# Designing an antibody Fv against a bacterial DUF5615 protein

The target was a bacterial DUF5615 domain-containing protein.

Target sequence: MKIVIDESVSYGLAEILRKAGYVVISIADTSSAGKHDEEIFQTVTENNAILITRDYHFTNPLRFPPDKTGGIIYIRHGNLTSAEEIDLVQKFLSLHSYSGFSRRLVTLYKGRVKIR

Starting Fv, numbered sequentially along each chain: VH: QVQLVESGGGVVRPGRSLRLSCAASGFTFSKAAMNWVRQAPGKGLEWVAYINKDGDEKYYRDSVKGRFTISRDDSKNTLYLQMNSLRTEDTAVYYCARGLGIRVTPDYTHYALDVWGLGTTVTVSS VL: DIVMTQSPLSLSVTPGEPASISCRSSQSLEVTPGLAAIDWYLQKPGHSPQLLIYLLDFRASGVPDRFSGSGSGTEYTLKISRVEAEDVGVYYCMQLYEFPYTFGQGTKLEIK

The predicted pose of the binder on its target:
């Protein structure tokens, strides 16, 4: 299972996810001249990956349709510590099967989950 | 859109020098690692040199080390390869290539060659 | 230097049939579990090389899903599930584990 994290997510999450058996990369390419989000999304769709992000731009279904992905996990909480962010994602993945969120937008915030 | 265009190739005798240029457009050149790759007539691909985005890390294949210098001018969006003391074995098409940076671990970033130029031909013969 | 050895060096395939190209490295290219510092490039006749697969099994932008990469340790494979006429050219594996970066010898794919 492939996961793409963008630069908005703490890198410590990548190591935790790898220990859980996921294949994780972070897109570091900044050369895109204002199309960085589209390049991340293309990587995600091309490889049927799960995207994990704190960037609310990825919640726009007209630009970034979730049904083209392995799922978009949006972390809604700008003031989270790295540890809190990791806890949110680990808890979500422990409670939800891939089939339950694949091709959907997941919003994680303050112990709440929304899947659409 | 994203484009790399090489120039400066030609026919020279052994021992002479050439400078190759690679003009970049359609992306932020100053944030990209860059490479030169060559291909001798009828042969395979051969990596030649690498320069990081900051220009302070440079690597070369052993056969060109000390003779070739990779450099960049970010104000001109241009990559260079200075080739001194040319040998017949350096005869090839020279490509410039952009490295797509993907962070995998804190210690490893992968620079896939995602954009290639059209190449410029260097012929070294007596 | 890491040596990359491709096989076969030439391959002739009936359209619609699968193709498989192997690449062996002189040492492991594993960066982390599930990712290796190996790319695959295609050079079509008369063209510059183009990136197909990076980091073992990631497809580059615009590359059809009939192309896939796999492997572990020192053994890596590029597979084409149904060869099409546009797939003709020379395929190269490349290690990016350490400098100097090195390519395999190339595998020429032709249509029967």
């Amino acid at each position: 299972m492939k996961i793409v994290i963008d630069e908005s997510v703490s890198y410590g999450l990548a190591e935790i996810l790898r220990k859980a058996g996921y294949v994780v990369i972070s897109i570091a390419d900044t050369s895109s001249a204002g199309k960085h989000d589209e390049e991340i999304f293309q990587t995600v769709t091309e490889n049927n990956a799960i995207l994990i992000t704190r960037d609310y731009h990825f919640t726009n279904p007209l630009r970034f349709p979730p049904d083209k992905t392995g799922g978009i996990i949006y972390i809604r909480h700008g003031n989270l510590t790295s540890a809190e962010e990791i806890d949110l994602v680990q808890k979500f993945l422990s409670l939800h099967s891939y089939s339950g969120f694949s091709r959907r937008l997941v919003t994680l915030y303050k112990g709440r989950v929304k899947i659409r | 859109q994203v484009q790399l265009v090489e120039s400066g190739g030609g026919v020279v005798r052994p021992g002479r020098s050439l400078r190759l240029s690679c003009a970049a457009s359609g992306f932020t050149f100053s944030k990209a690692a860059m490479n030169w790759v060559r291909q001798a007539p009828g042969k395979g691909l051969e990596w030649v040199a690498y320069i990081n985005k900051d220009g302070d890390e440079k690597y070369y294949r052993d056969s060109v080390k000390g003779r070739f210098t990779i450099s960049r001018d970010d104000s001109k969006n241009t990559l260079y390869l200075q080739m001194n003391s040319l040998r017949t074995e350096d005869t090839a098409v020279y490509y410039c290539a952009r490295g797509l940076g993907i962070r995998v671990t804190p210690d490893y970033t992968h620079y896939a060659l995602d954009v290639w130029g059209l190449g410029t031909t260097v012929t070294v013969s007596s | 230097d890491i040596v990359m050895t491709q096989s076969p060096l030439s391959l002739s395939v009936t359209p619609g049939e699968p193709a498989s190209i192997s690449c062996r490295s002189s040492q492991s290219l594993e960066v982390t579990p599930g990712l290796a510092a190996i790319d695959w490039y295609l050079q079509k006749p008369g063209h510059s090389p183009q990136l197909l697969i990076y980091l073992l099994d990631f497809r580059a932008s615009g590359v059809p899903d009939r192309f896939s990469g796999s492997g572990s340790g020192t053994e890596y494979t590029l597979k084409i599930s149904r060869v099409e006429a546009e797939d003709v050219g020379v395929y190269y594996c490349m290690q990016l584990y350490e400098f100097p970066y090195t390519f395999g010898q190339g595998t020429k794919l032709e249509i029967k």

All structures and binding outcomes here were computed, not measured.

1. The first candidate combined light Y54L and light D57F, and its modelled binding moved downward from the start. In CDR-L2, light D57 had formed a salt bridge with target K2. Phenylalanine kept the backbone hydrogen bond to that lysine and met target V23, but could not pair with the charge. Framework position light 54 lost its faint contacts with target T43 and N47, so either swap could have been responsible.

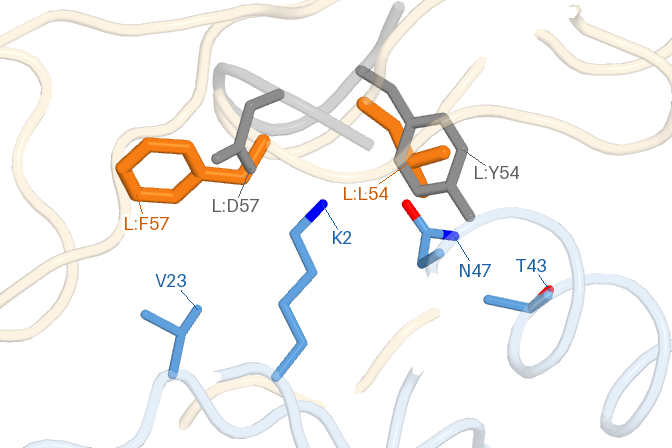
Light D57F and Y54L near target K2, V23, T43 and N47, with old side chains gray, new ones orange and target residues blue. In every panel, a dashed line is a polar contact in that particular model; only those that persist from model to model count as bonds in the text.

2. After heavy K31Y and heavy I102H, the Fv was predicted to bind more loosely than the starting design. In CDR-H1, heavy K31 had rested against target S31, whereas tyrosine only grazed target D29 and S31. In CDR-H3, histidine still met target I25, though its polar ring may have suited that hydrocarbon side chain less well.

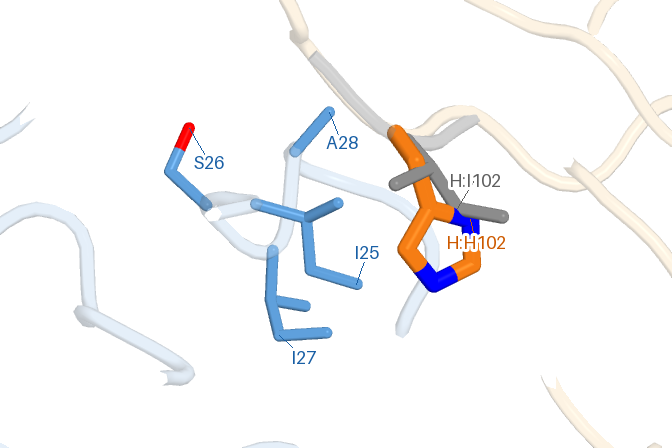
Heavy I102H beside target I25, S26, I27 and A28.

3. Carrying heavy F27R and light D57W, the Fv formed a far weaker predicted interaction than the starting design. Heavy F27 had lain against target S31, and light D57 had paired with target K2. The candidate could not be placed reliably on the target, so there were no new contacts to explain the drop.

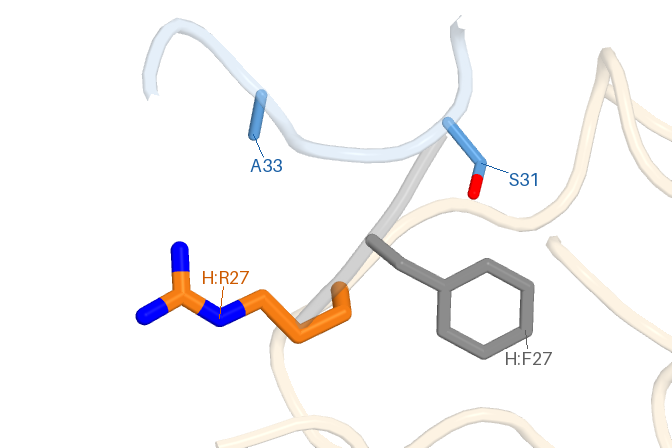
Heavy F27R, overlaid on the earlier design's pose, near target S31 and A33.

4. Under light S61D, the interaction was expected to be essentially unaffected. This CDR-L2 serine had only brushed target Q42. Aspartate made fuller contact with it, to no clear benefit, and the starting design stayed in place.

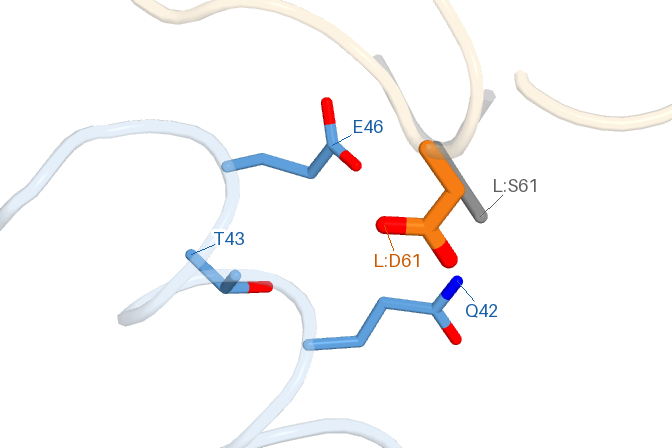
Light S61D with target Q42, T43 and E46.

5. With heavy I102L, the Fv was predicted to be a weaker binder than the starting design. Isoleucine had packed against target I25, but leucine met target I27 instead, and light L35 also lost touch with target I25. Since the two side chains differ mainly in where they branch, shape probably mattered as well as hydrophobicity.

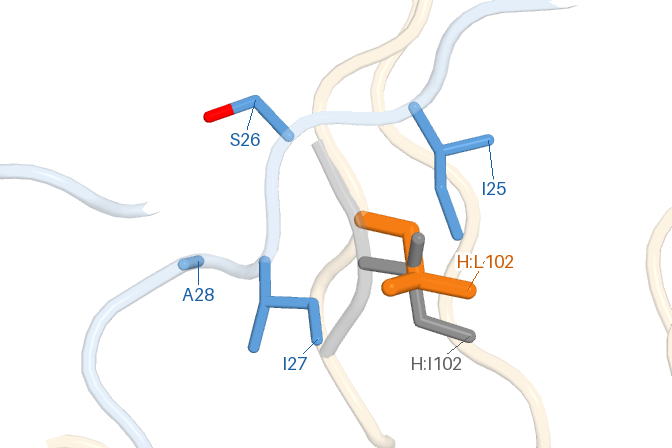
Heavy I102L alongside target I25, S26, I27 and A28.

6. Modelled binding moved upward after heavy R98K. At the base of CDR-H3, arginine had made a hydrogen bond to target S31, whereas lysine formed a salt bridge with target D29. Both are positive, so the gain plausibly came from giving that charge an acidic partner. This candidate became the best design so far.

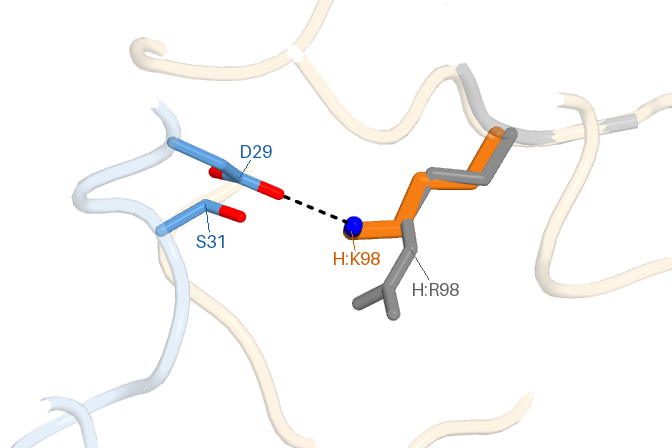
Heavy R98K near target D29 and S31.

7. After heavy R103K, the Fv was expected to bind about as before. The hydrogen bond to target S26 ran from backbone to backbone and survived the change of side chain. Lysine also leaned on target Y11, but the added contact brought no clear advantage and the swap was not kept.

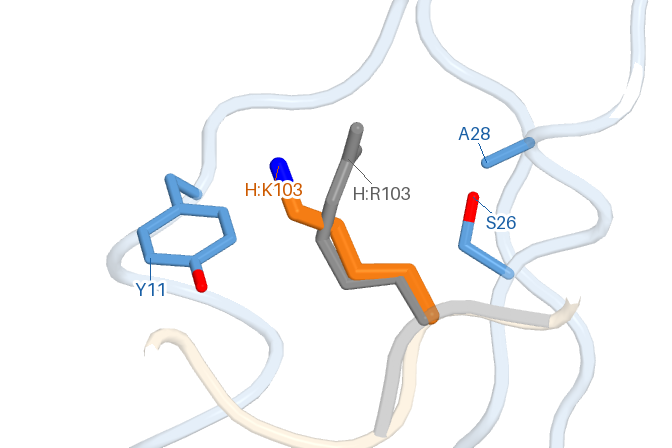
Heavy R103K with target Y11, S26 and A28.

8. Carrying light Y54H and light S61D, the Fv had a far weaker computed interaction than the best design so far. Light S61 by now donated or accepted a hydrogen bond with target Q42; aspartate lost it and put a negative charge near target E46. Histidine gave up the tyrosine's slight contact with target T43. Repulsion may have contributed, but light S61D had been harmless in candidate 4, so the histidine or the changed background could also have mattered.

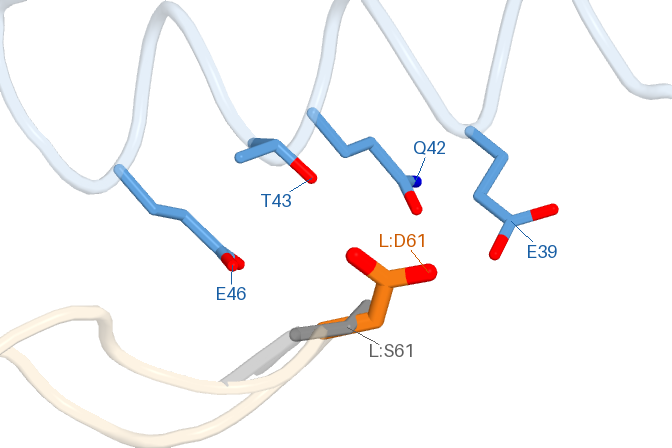
Light S61D among target E39, Q42, T43 and E46.

9. With heavy T28S and light D57W, the interaction was predicted to be disfavoured. Serine preserved the threonine's contacts with target S31. Tryptophan lay against target K2 and V23 but gave up the salt bridge. That made the bulky ring the likelier cause, although neither swap was tried alone.

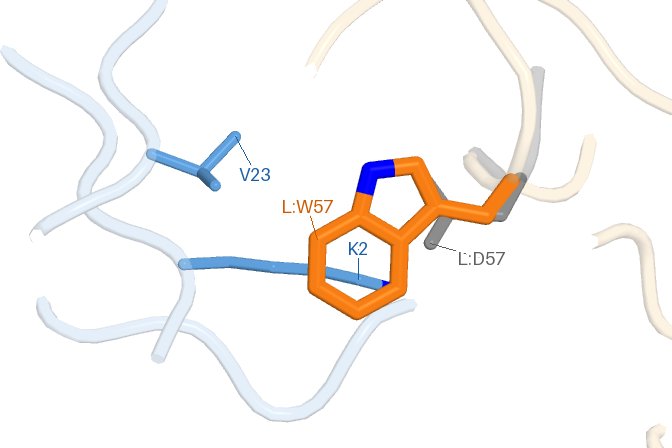
Light D57W beside target K2 and V23.

10. Carrying light L35Y, the Fv was modelled as a weaker binder than the best design so far. This CDR-L1 leucine had touched target V23 and I25. Tyrosine kept the first contact, lost the second, and added packing and hydrogen bonds with target R18 and V24. The contacts alone did not explain the decline, though the larger ring may have fitted awkwardly.

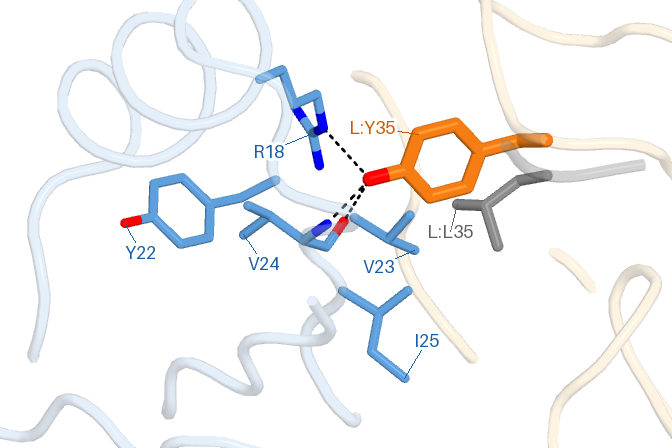
Light L35Y near target R18, V23, V24 and I25.

11. After heavy P106G and light F58W, modelled binding moved sharply upward. Light F58 had packed against target K2, V23, I25 and N47. Tryptophan left target V23 but kept the others and reached target V4, T43 and A49, suggesting that its broader ring filled the space between strands and helix better. Glycine traded the proline's packing on target Y11 for a backbone hydrogen bond to it. The credit could not be divided, and both swaps were carried forward.

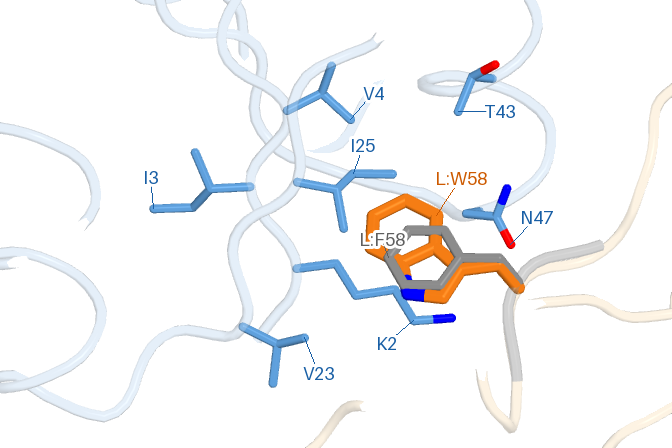
Light F58W among target K2, V4, V23, I25, T43 and N47.

12. After heavy T28L and light D57I, the Fv was predicted to bind much as before. Leucine kept the backbone hydrogen bond to target S31 and also reached target A33. Isoleucine exchanged the salt bridge to target K2 for packing against it. Either that charge pair was dispensable or the leucine made up for it, and neither swap was kept.

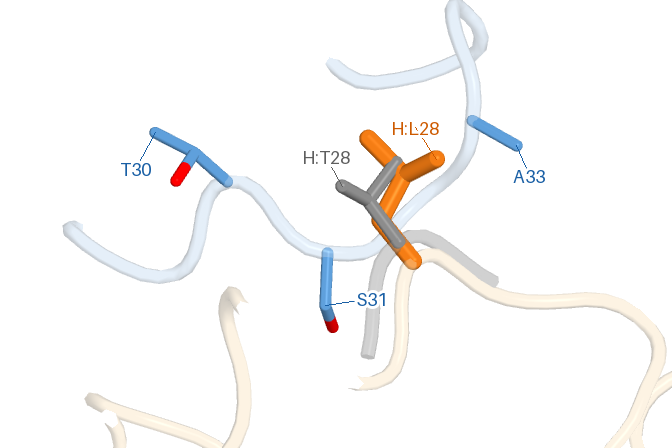
Heavy T28L with target T30, S31 and A33.

13. Carrying heavy K98R and light Y54F, the Fv formed a predicted interaction that roughly matched the best design so far. The restored arginine paired with target E39, while heavy K31 took over the salt bridge to target D29. Phenylalanine, like the tyrosine, only skimmed the target. Arginine may have been tolerated because it now had an acidic partner too. Heavy K98 and light Y54 were retained.

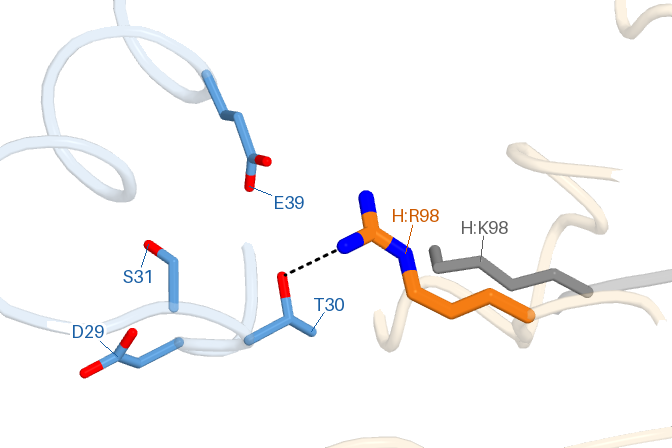
Heavy K98R near target D29, T30, S31 and E39.

14. Under heavy G106Y and light W58S, the interaction was predicted to be strongly disfavoured. No trustworthy model of the complex emerged. Serine was presumably too small to replace the tryptophan's broad contact around target V4 and I25, and tyrosine may have disturbed the loop where heavy G106 had bonded to target Y11.

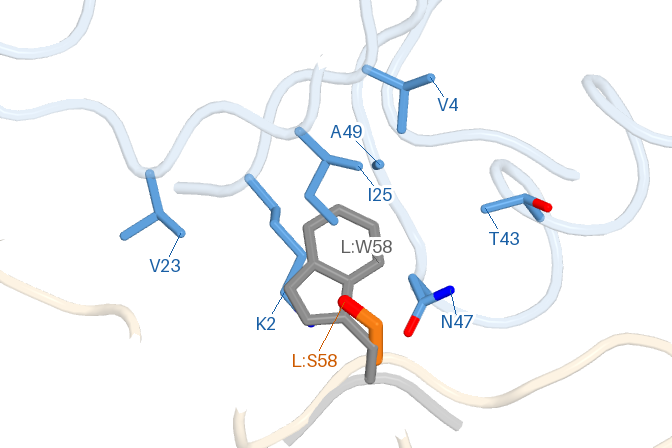
Light W58S with target K2, V4, I25, T43, N47 and A49.

15. With light L55Y, the Fv was expected to be a far weaker binder than the best design so far. This CDR-L2 leucine had scarcely reached target I25, and tyrosine pressed against it, while heavy G101 lost a backbone hydrogen bond to target D29. Several binder residues already converged on target I25, so crowding was a plausible cause, though the contacts did not account for so large a loss.

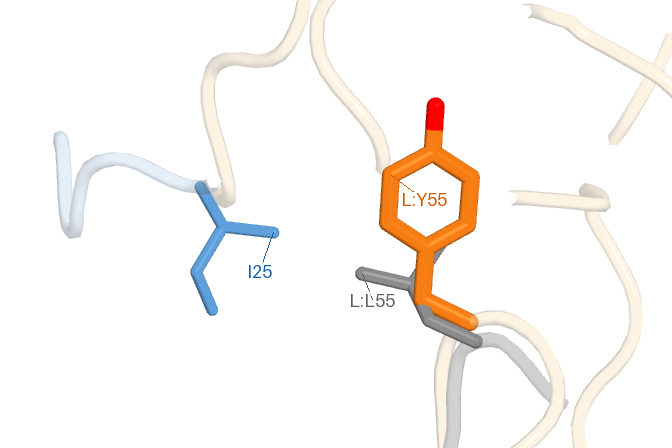
Light L55Y beside target I25.

16. Modelled binding moved upward after heavy T105Y and light L35A. Heavy T105 had made only glancing contact with target Y11 and R18. Tyrosine settled against target I5, Y11, A14, V24 and I25, and its backbone formed a hydrogen bond with that of target V24. Alanine gave up most of the leucine's contact with target V23 and I25. The ring probably helped by covering a largely hydrophobic patch, perhaps with room made by the alanine. Both swaps were kept.

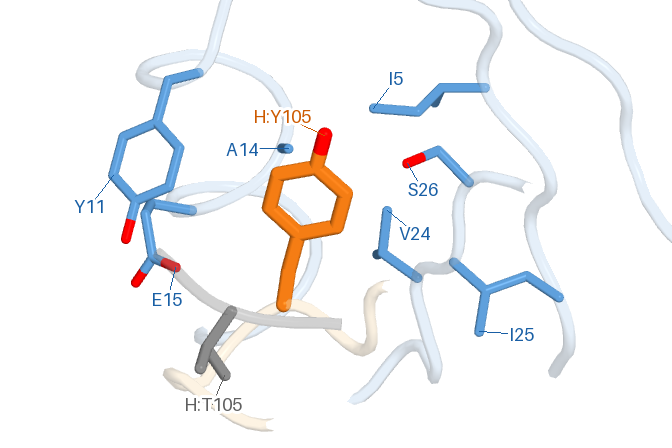
Heavy T105Y among target I5, Y11, A14, V24 and I25.

17. After heavy Y105R, the Fv was predicted to bind more loosely. Arginine lost the tyrosine's packing and its backbone bond to target V24, leaving only a marginal contact with the similarly charged target R18. This single swap supported the view that the patch suited an aromatic ring, and the tyrosine stayed.

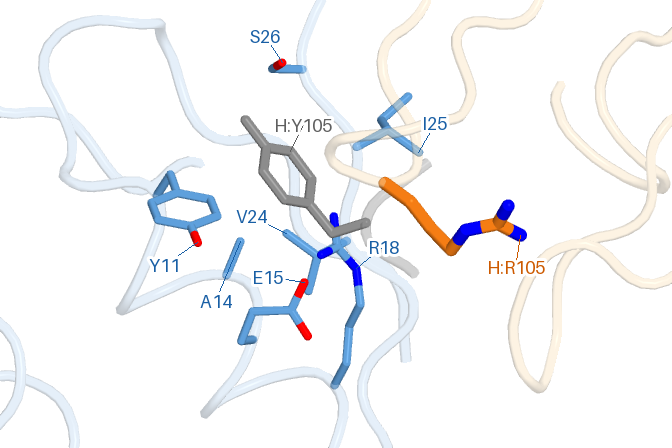
Heavy Y105R near target Y11, A14, R18, V24 and I25.

The best design overall was candidate 16, which carried heavy R98K, T105Y and P106G with light L35A and F58W. Its predicted binding was far better than that of the start, and its interface was modelled with confidence.

Final sequence: VH: QVQLVESGGGVVRPGRSLRLSCAASGFTFSKAAMNWVRQAPGKGLEWVAYINKDGDEKYYRDSVKGRFTISRDDSKNTLYLQMNSLRTEDTAVYYCAKGLGIRVYGDYTHYALDVWGLGTTVTVSS VL: DIVMTQSPLSLSVTPGEPASISCRSSQSLEVTPGAAAIDWYLQKPGHSPQLLIYLLDWRASGVPDRFSGSGSGTEYTLKISRVEAEDVGVYYCMQLYEFPYTFGQGTKLEIK

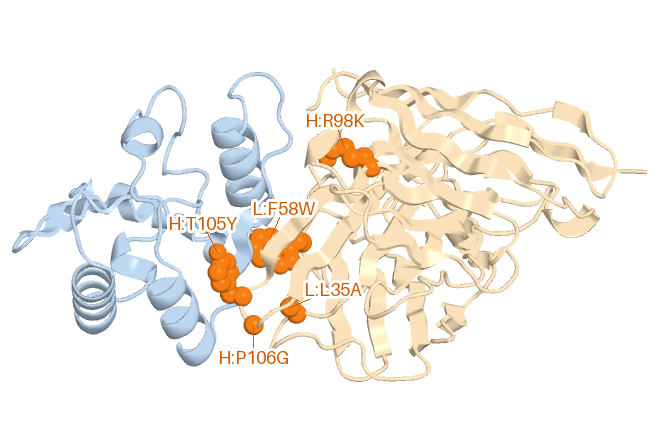
The whole final complex, with the target pale blue, the binder pale orange and side chains that differ from the start as orange spheres.

The predictions favoured two aromatic anchors, each introduced alongside another swap. Tryptophan at light 58 covered target K2, V4, I25, T43, N47 and A49, and tyrosine at heavy 105 covered the patch around target I5, Y11 and V24. Heavy G101, R103 and Y105 also made backbone hydrogen bonds to target A28, S26 and V24, respectively, while heavy T28 held the target loop at T30 and S31.

Around that core, the models preferred isoleucine at heavy 102 against target I25, and the best design had small residues at heavy 106 and light 35. Lysine at heavy 98 helped when it paired with target D29, although it was not among the final design's main contacts. Aspartate at light 57 suited target K2, with isoleucine tolerated in one pairing, and light R59 and S61 supplied hydrogen bonds along the target helix from Q42 to N47.

The predictions argued against tyrosine at light 35 or 55, leucine at heavy 102 and arginine at heavy 105. With less certainty, because the losses came from paired swaps, they also argued against aromatic rings at light 57, a small residue at light 58, leucine or histidine at light 54, and arginine at heavy 27. Extra contact alone was a poor guide, since large rings appeared to help only where the interface had room for them.